# Side-chain recognition between a nanobody and endonuclease III

The target is an archaeal endonuclease III.

Target sequence: MSDADGGSYTLVVDLAEDATLSAGALGECHLPAGTYAYTGSALGSGGFSRVDRHRRTARGDHDVRHWHVDYLLGHPAARIDRVVRSRGVDVECAVARRLPDGPIDGFGASDCGCPSHLAGGEALDDLADRAVAAHEAAVAETDDPDATVDVVAGSGE

Starting nanobody, numbered sequentially rather than by an antibody scheme: EVQLVESGGGLVQPGGSLRLSCAASGYTYNINLMGWYRQAPGKGREFVAAITRGGSTVYADSVKGRFTISRDNSKNTVYLQMNSLRAEDTAVYYCAAQTLSRSLTRYWGQGTQVTVSS

This is the structural model for those sequences.
């Protein structure tokens, strides 16, 4: 089970201070300090290497801003605390709908019916646990007996 | 080590109710997520519901609106209130407890039988 296998993921992000983001077409968005959970997919040929790109953005080692989440992660007060992964399955939307509402409508959700893929409003450990439960519930509803849920470090080091 | 002790299973008519309990003991300090899974004959084990230490809940779609999970953190005990029971809810129900760790350590109970029949 390598990072190249891919699947779905949730980044659990700690934002240490209030931030105002210029998130492309969403315009200017204000995020209070707190904990956020961003859910995405990594189903392309590079698999979970997309999570490594997120880590580089969060530590200031990547300055391309392509996705809405890049603007959050690129903020100097933002860090990835941990990553919840569902290997081998596309459960991004199923996970997102099981997480709390977030502050920004449409964040990361351009091609689905979800209101947002950025959740917030809960304490760090509780939001992380809810993300684990959401991934477990979503995986349980697939027909893939090999799909698994794991948690990895935010730093990847 | 963590031990989980389940109770509350039994035989009930369709439309009836049961309440399951699961108490955790031992090294419970790092247990954060608790929940229930079930396994019907000839099927794999499936997720039912989970609750965080802070009280956030997640449900399988098949039980949402009928089952309610709750917990008492002071007793390390999780409860599953099962209402409007149907024949397809017949299964062995397993309590699960998980640490919030990089390796997702999970502990299981022995299971309790729930049978829904007319």
């Amino acid at each position: 089970m390598s990072d190249a296998d891919g699947g779905s993921y949730t980044l659990v992000v700690d934002l240490a201070e209030d931030a105002t983001l210029s998130a492309g077409a969403l315009g200017e968005c204000h995020l209070p300090a707190g904990t956020y959970a961003y859910t995405g997919s990594a189903l392309g040929s590079g698999g979970f290497s997309r999570v490594d790109r997120h880590r580089r953005t969060a530590r200031g080692d990547h300055d391309v801003r392509h996705w809405h989440v890049d603007y959050l992660l690129g903020h100097p007060a933002a860090r990835i605390d941990r990553v919840v992964r569902s290997r081998g399955v596309d459960v991004e939307c199923a996970v997102a709908r099981r997480l709390p509402d977030g502050p920004i409508d449409g964040f990361g959700a351009s091609d689905c019916g979800c209101p947002s893929h950025l959740a917030g409003g809960e304490a760090l450990d509780d939001l992380a646990d809810r993300a684990v439960a959401a991934h477990e519930a979503a995986v349980a509803e697939t027909d893939d007996p090999d799909a698994t849920v794991d948690v990895v470090a935010g730093s990847g080091e | 080590e963590v031990q989980l002790v389940e109770s509350g299973g039994g035989l009930v008519q369709p439309g009836g109710s049961l309440r399951l309990s699961c108490a955790a003991s031992g090294y419970t300090y790092n247990i954060n997520l608790m929940g229930w899974y079930r396994q019907a004959p000839g099927k794999g084990r499936e997720f039912v519901a989970a609750i965080t230490r802070g009280g956030s809940t997640v449900y399988a779609d098949s039980v949402k609106g009928r089952f309610t999970i709750s917990r008492d953190n002071s007793k390390n005990t999780v409860y599953l209130q099962m209402n409007s029971l149907r024949a397809e809810d017949t299964a062995v129900y397993y309590c699960a407890a998980q640490t919030l760790s990089r390796s997702l350590t999970r502990y299981w109970g022995q299971g309790t039988q729930v049978t829904v029949s007319s």

All structures and binding effects here are computed estimates that await experimental confirmation.

## Step 1: L33V, G54D and T57W

The predicted binding outlook for L33V, G54D and T57W together is strongly negative. In the starting binder, Leu33 of CDR1 rests on target Ala133. In CDR2, the Gly54 backbone hydrogen-bonds to target Asp126, and Thr57 grazes target Arg130.

The variant cannot be placed reliably on the target. Valine may fall short of target Ala133, and aspartate may repel target Asp126, but the three effects cannot be separated. The starting design remains the running best.

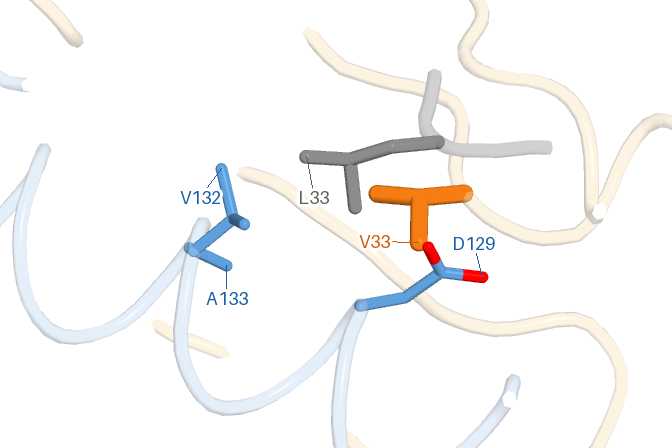
L33V beside target Asp129, Val132 and Ala133, with the old side chain gray, the new one orange and target residues blue. These views use one predicted model apiece and draw its polar contacts as dashes; only those that persist from model to model count as bonds in the text.

## Step 2: N32Y, G54F and S56G

Carrying N32Y, G54F and S56G, the nanobody is predicted to bind far more weakly than the running best. Binder Asn32 originally skims target Asp125 and Asp129, while Ser56 hydrogen-bonds to target Glu122 and Arg130.

The mutations remove the serine hydroxyl and bring two aromatic rings toward an acidic surface, one at the backbone contact with target Asp126. Any of these could be costly, and no dependable binding geometry emerges. All three are dropped.

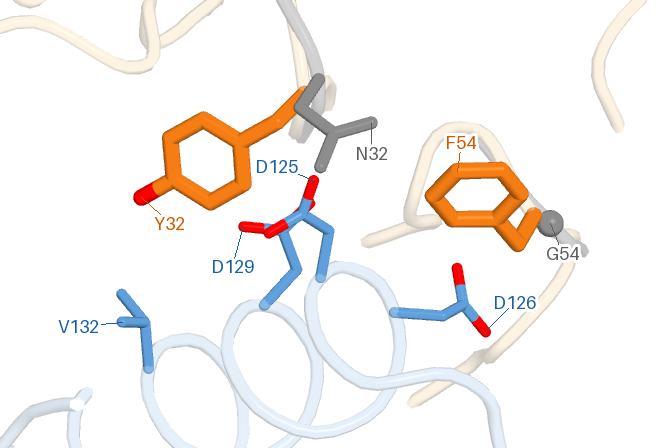
N32Y and G54F, laid onto the earlier design's pose, with target Asp125, Asp126, Asp129 and Val132.

## Step 3: R106Y

The model output for R106Y is improved binding to the target. Binder Arg106, in CDR3, forms a salt bridge with target Glu136. Tyrosine instead hydrogen-bonds to that glutamate and lies against it.

An exposed salt bridge competes with water and often yields little net energy, so a neutral donor with some packing surface can plausibly do better. R106Y is carried forward.

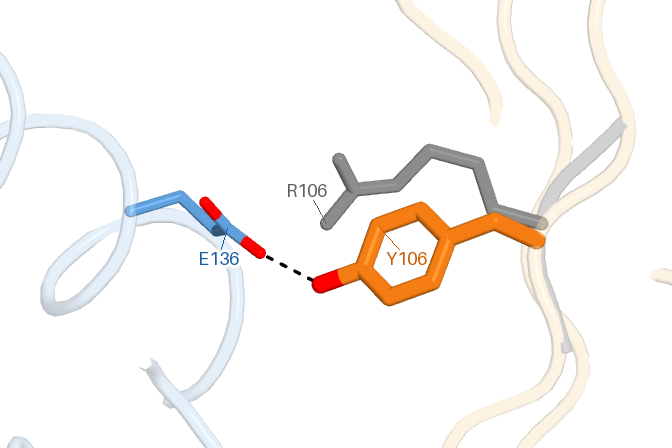
R106Y beside target Glu136.

## Step 4: G54K

What G54K does, in the prediction, is sharply reduce binding. Binder Gly54 makes its backbone hydrogen bond to target Asp126, whereas the lysine variant finds no trustworthy placement.

Lysine should complement the nearby acid, so charge is an unlikely explanation. More probably, this turn has no room for a side chain or needs backbone angles that favor glycine. That inference also fits the aspartate and phenylalanine variants. The running best keeps Gly54.

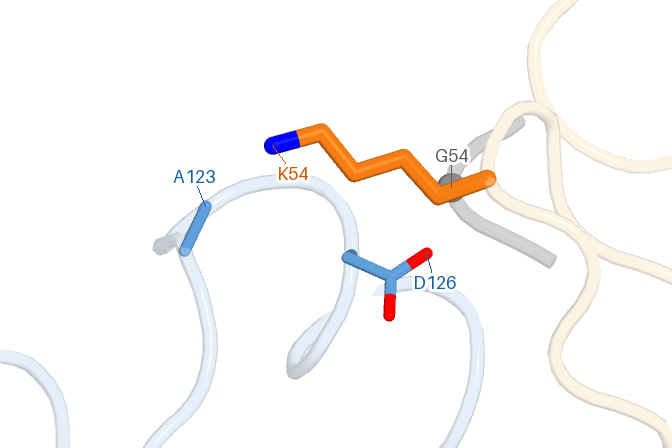
G54K beside target Ala123 and Asp126.

## Step 5: G54F, S56N and V58N

Following G54F, S56N and V58N, the modelled complex shows severely impaired binding. In the running best, Gly54 and Ser56 hydrogen-bond to target Asp126 and Glu122 respectively, and Val58 sits against target Ala133.

The variant's contacts cannot be assigned with confidence. Losing the glycine may be enough, as step 4 suggests, although a polar asparagine is also a doubtful partner for alanine's methyl group. None of the mutations is kept.

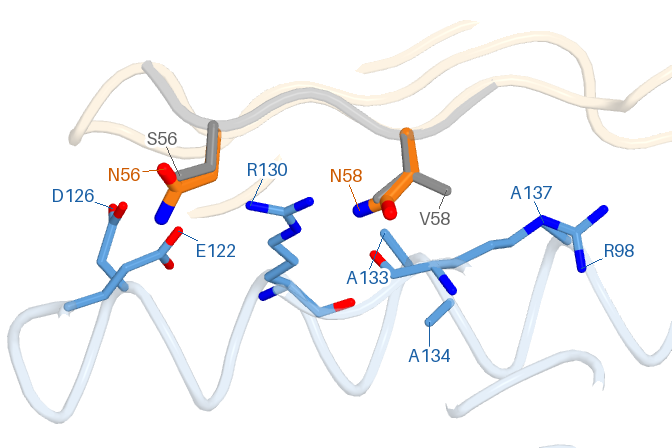
V58N and S56N, superimposed on the earlier design's pose, with target Arg98, Glu122, Asp126, Arg130, Ala133, Ala134 and Ala137.

## Step 6: A50V, V58I and S101Y

Against the running best, A50V, V58I and S101Y are predicted to leave the nanobody a much poorer binder. Binder Ala50 lightly brushes target Ala133, Val58 packs against the same residue, and Ser101 has no lasting target contact.

Every replacement is larger, and no convincing complex results. Crowding around target Ala133 is one possibility, and a disturbed CDR3 loop is another. The running best stands.

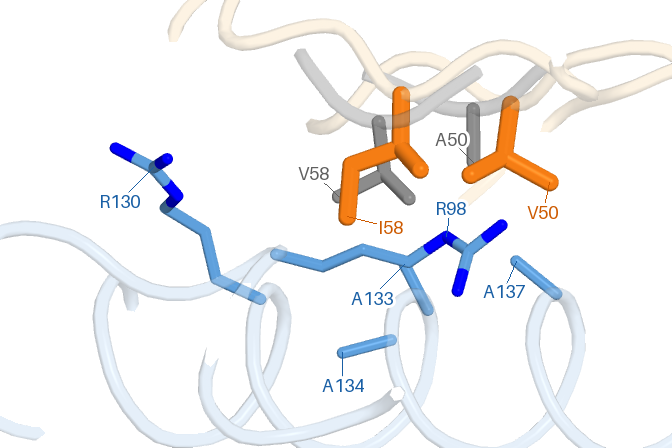
V58I and A50V with target Arg98, Arg130, Ala133, Ala134 and Ala137.

## Step 7: R53K

The computed binding outlook for R53K is likely neutral. Binder Arg53, in CDR2, only just reaches target Asp126, and lysine does the same. The exchange preserves both the positive charge and the marginal contact, which probably explains why little changes. Arg53 stays.

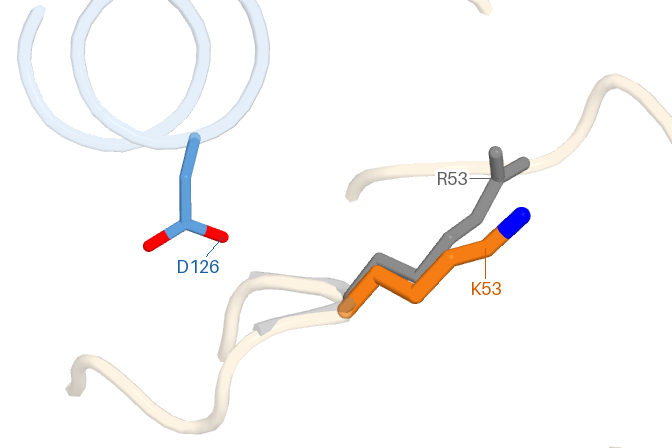
R53K beside target Asp126.

## Step 8: Y59W

Carrying Y59W, the nanobody is expected to be a weaker binder than the running best. Binder Tyr59, in CDR2, makes glancing contact with target Arg98 and Ala137. With tryptophan, a backbone hydrogen bond to target Arg98 appears.

The contacts do not explain the decline, and they show that an extra hydrogen bond need not improve a design. Tyr59 is retained.

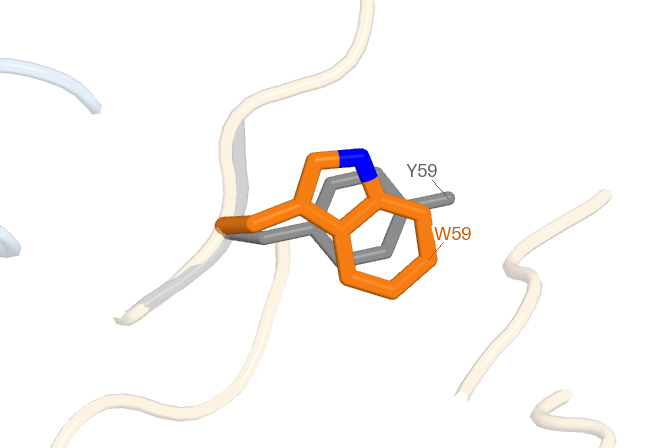
Y59W, with no target residue near enough to be drawn.

## Step 9: N32G

The model output for N32G is greatly improved binding. Binder position 32 only grazes target Asp129, whether it holds asparagine or glycine. The changes lie elsewhere: binder Ser56 gains packing against target Arg130, while binder Leu104 loses its packing against target Val149.

These shifts hardly account for so large a gain. Removing the side chain may let CDR1 relax, or spare a polar group the cost of shedding water. N32G joins R106Y in the running best.

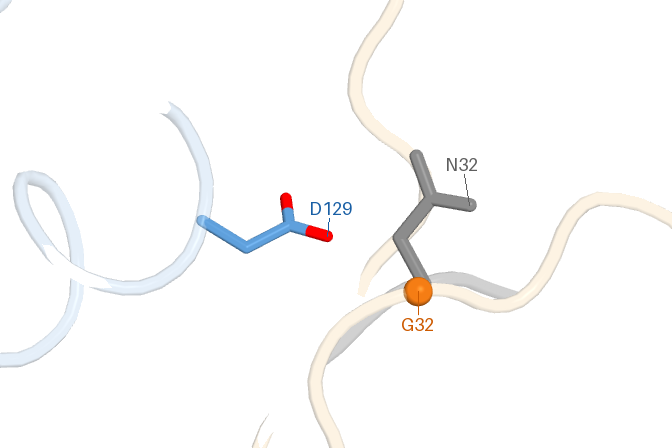
N32G beside target Asp129.

## Step 10: G55R

What G55R is predicted to do is leave binding essentially as it was. Binder Gly55 skims target Asp126, and arginine finds no steady partner. Neighboring Ser56 trades its packing against target Arg130 for a hydrogen bond.

Unlike position 54, this site accepts a long side chain, perhaps because it faces solvent. Positive charge without a partner brings no evident benefit, and Gly55 stays.

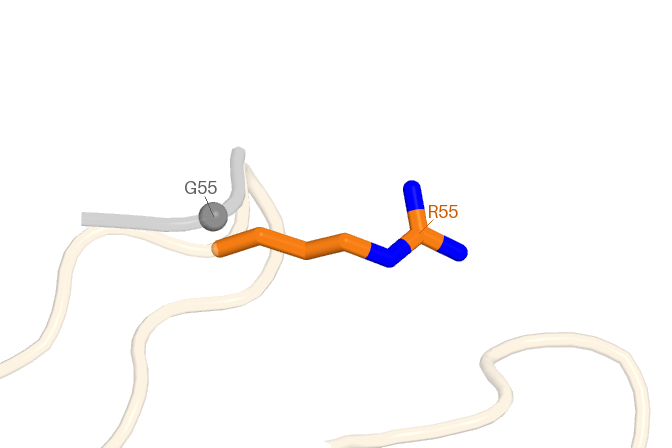
G55R, with no target residue close enough to appear.

## Step 11: G32P, S56N and L100Y

Following G32P, S56N and L100Y, the complex shows greatly impaired binding in the model. Beforehand, binder Gly32 brushes target Asp129, and Ser56 hydrogen-bonds to target Glu122 while resting on target Arg130. Leu100, in CDR3, nestles among target Arg82, Ala128, Asp129 and Val151.

No reliable arrangement is found for the variant. Proline may restrict a loop that benefits from glycine, and asparagine may not fit the serine's site, but neither is tested alone. The set is discarded.

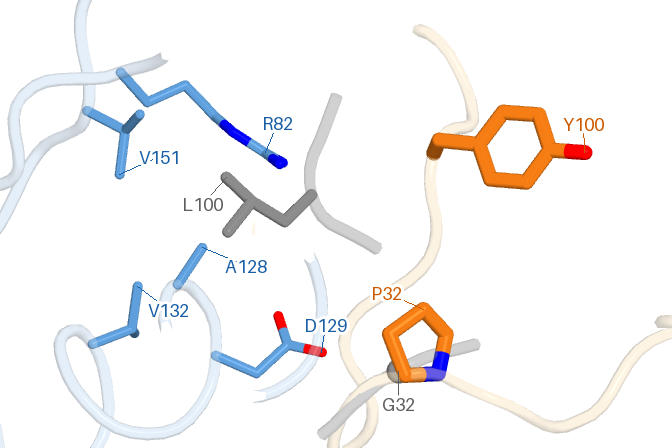
L100Y and G32P, overlaid on the earlier design's pose, with target Arg82, Ala128, Asp129, Val132 and Val151.

## Step 12: Q98F, L100Y and Y106R

Against the running best, Q98F, L100Y and Y106R are predicted to make the nanobody a better binder. Binder Gln98 scarcely meets target Val132 and Glu136, whereas phenylalanine packs against the valine. Tyr100 keeps leucine's contacts with target Arg82 and Val151, giving up Ala128 and Asp129. The restored Arg106 replaces tyrosine's hydrogen bond to target Glu136 with a salt bridge and also bonds to the backbone of target Val149.

Elsewhere, binder Ser56 exchanges packing for a hydrogen bond with target Arg130, and binder Asp61 no longer presses on target Glu141.

The aromatic rings plausibly suit the target's nonpolar valines, and the altered CDR3 may position arginine better than before, though no single mutation can be credited. Tyr100, also present in step 11, is evidently acceptable in this setting. All three are carried forward.

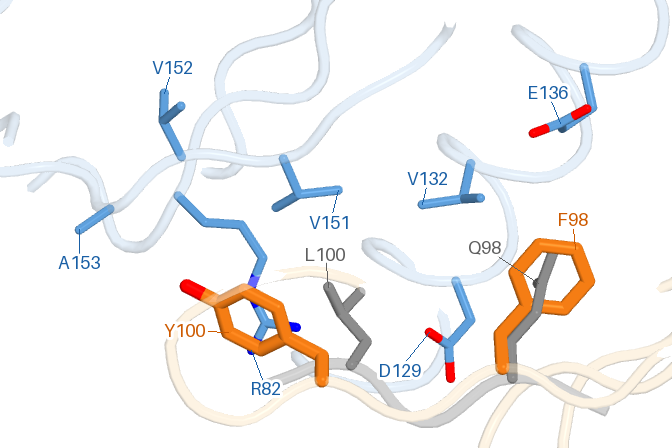
L100Y and Q98F with target Arg82, Asp129, Val132, Glu136, Val151, Val152 and Ala153.

## Step 13: R106D

The predicted binding outlook for R106D is strongly negative. Binder Arg106 engages both target Glu136 and the backbone of target Val149, while the aspartate variant has no credible docked position. A short carboxylate cannot donate those hydrogen bonds and probably repels the glutamate. Arg106 stays.

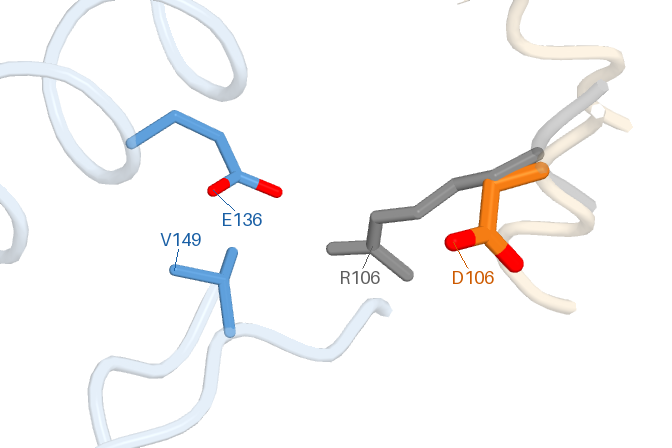
R106D beside target Glu136 and Val149.

## Step 14: R106F

Carrying R106F, the nanobody is expected to bind far more weakly than the running best. Phenylalanine loses arginine's bonds to target Glu136 and Val149 and merely grazes target Val132 and Glu136. Binder Ser56 also loses its hydrogen bond to target Arg130, and binder Asp61 again presses on target Glu141.

Arginine and tyrosine can donate a hydrogen bond from their side chains, whereas aspartate and phenylalanine cannot. Although tyrosine appears in a different CDR3 background, the series suggests that position 106 needs a donor. The running best is unchanged.

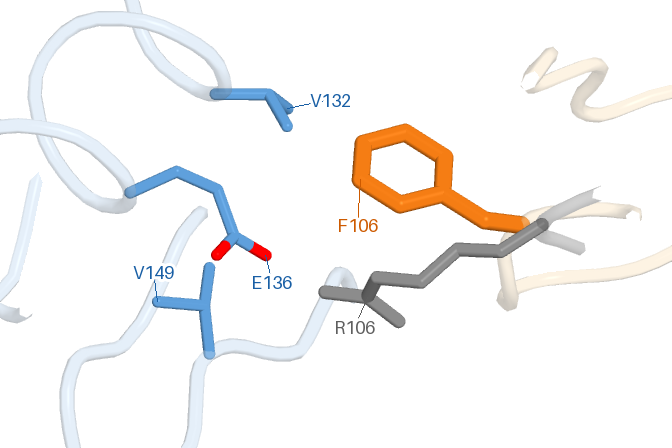
R106F beside target Val132, Glu136 and Val149.

## Step 15: L33Y, S56R and T57S

The model output for L33Y, S56R and T57S is severely impaired binding. Binder Leu33 fits against target Asp129, Val132 and Ala133, Ser56 hydrogen-bonds to target Glu122 and Arg130, and Thr57 brushes that arginine.

The variant's placement is too uncertain to interpret. Tyrosine may overfill the leucine site, and the new arginine may repel target Arg130, but the causes remain entangled. The mutations are not adopted.

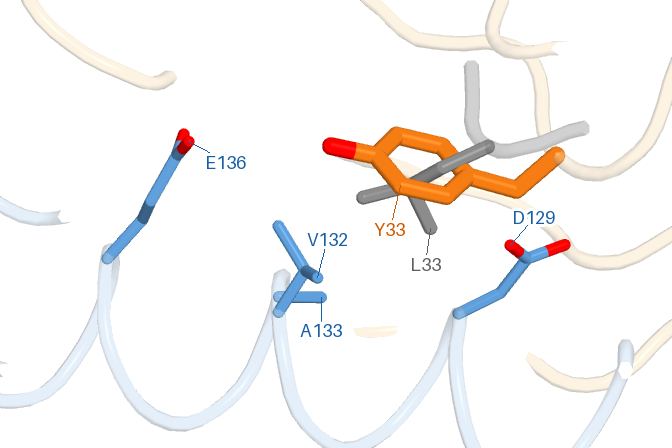
L33Y with target Asp129, Val132, Ala133 and Glu136.

## What the target asks of a binder

The best design overall comes from step 12. It differs from the start by N32G, Q98F and L100Y, has a confidently modelled interface, and is predicted to bind far better.

Final sequence: EVQLVESGGGLVQPGGSLRLSCAASGYTYNIGLMGWYRQAPGKGREFVAAITRGGSTVYADSVKGRFTISRDNSKNTVYLQMNSLRAEDTAVYYCAAFTYSRSLTRYWGQGTQVTVSS

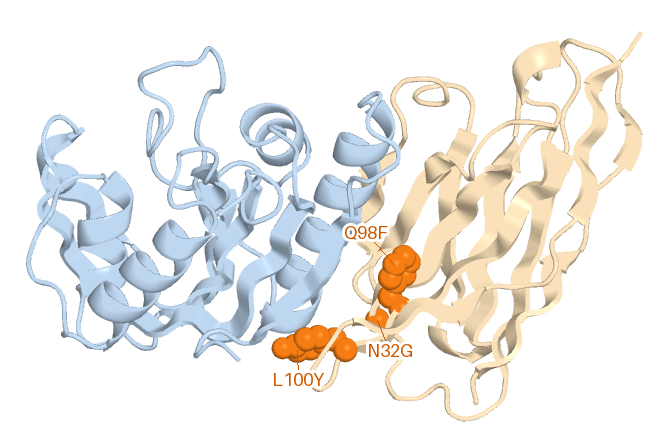
The whole final complex, with the target pale blue, the binder pale orange and the side chains that differ from the start as orange spheres.

The predictions favor nonpolar cover for the helical face bearing target Val132, Ala133 and Ala137, supplied by binder Leu33, Phe47, Val58 and Phe98. Binder Tyr100 and Leu104 extend that cover to Val151 on a target strand.

Around this patch, they favor well-placed polar groups. Binder Tyr37 and a donor at position 106, arginine in the final design, engage target Glu136. The binder's Gly54 backbone meets target Asp126, its small Ser56 hydroxyl links target Glu122 and Arg130, and its Asp61 pairs with target Arg98. Glycine is also preferred at binder position 32, despite minimal contact.

The predictions argue against replacing binder Gly54, placing aspartate or phenylalanine at 106, or putting tryptophan at 59. Replacing binder Leu33 or Ser56, or adding bulk near target Ala133, also looks risky, though that evidence comes only from combined mutations.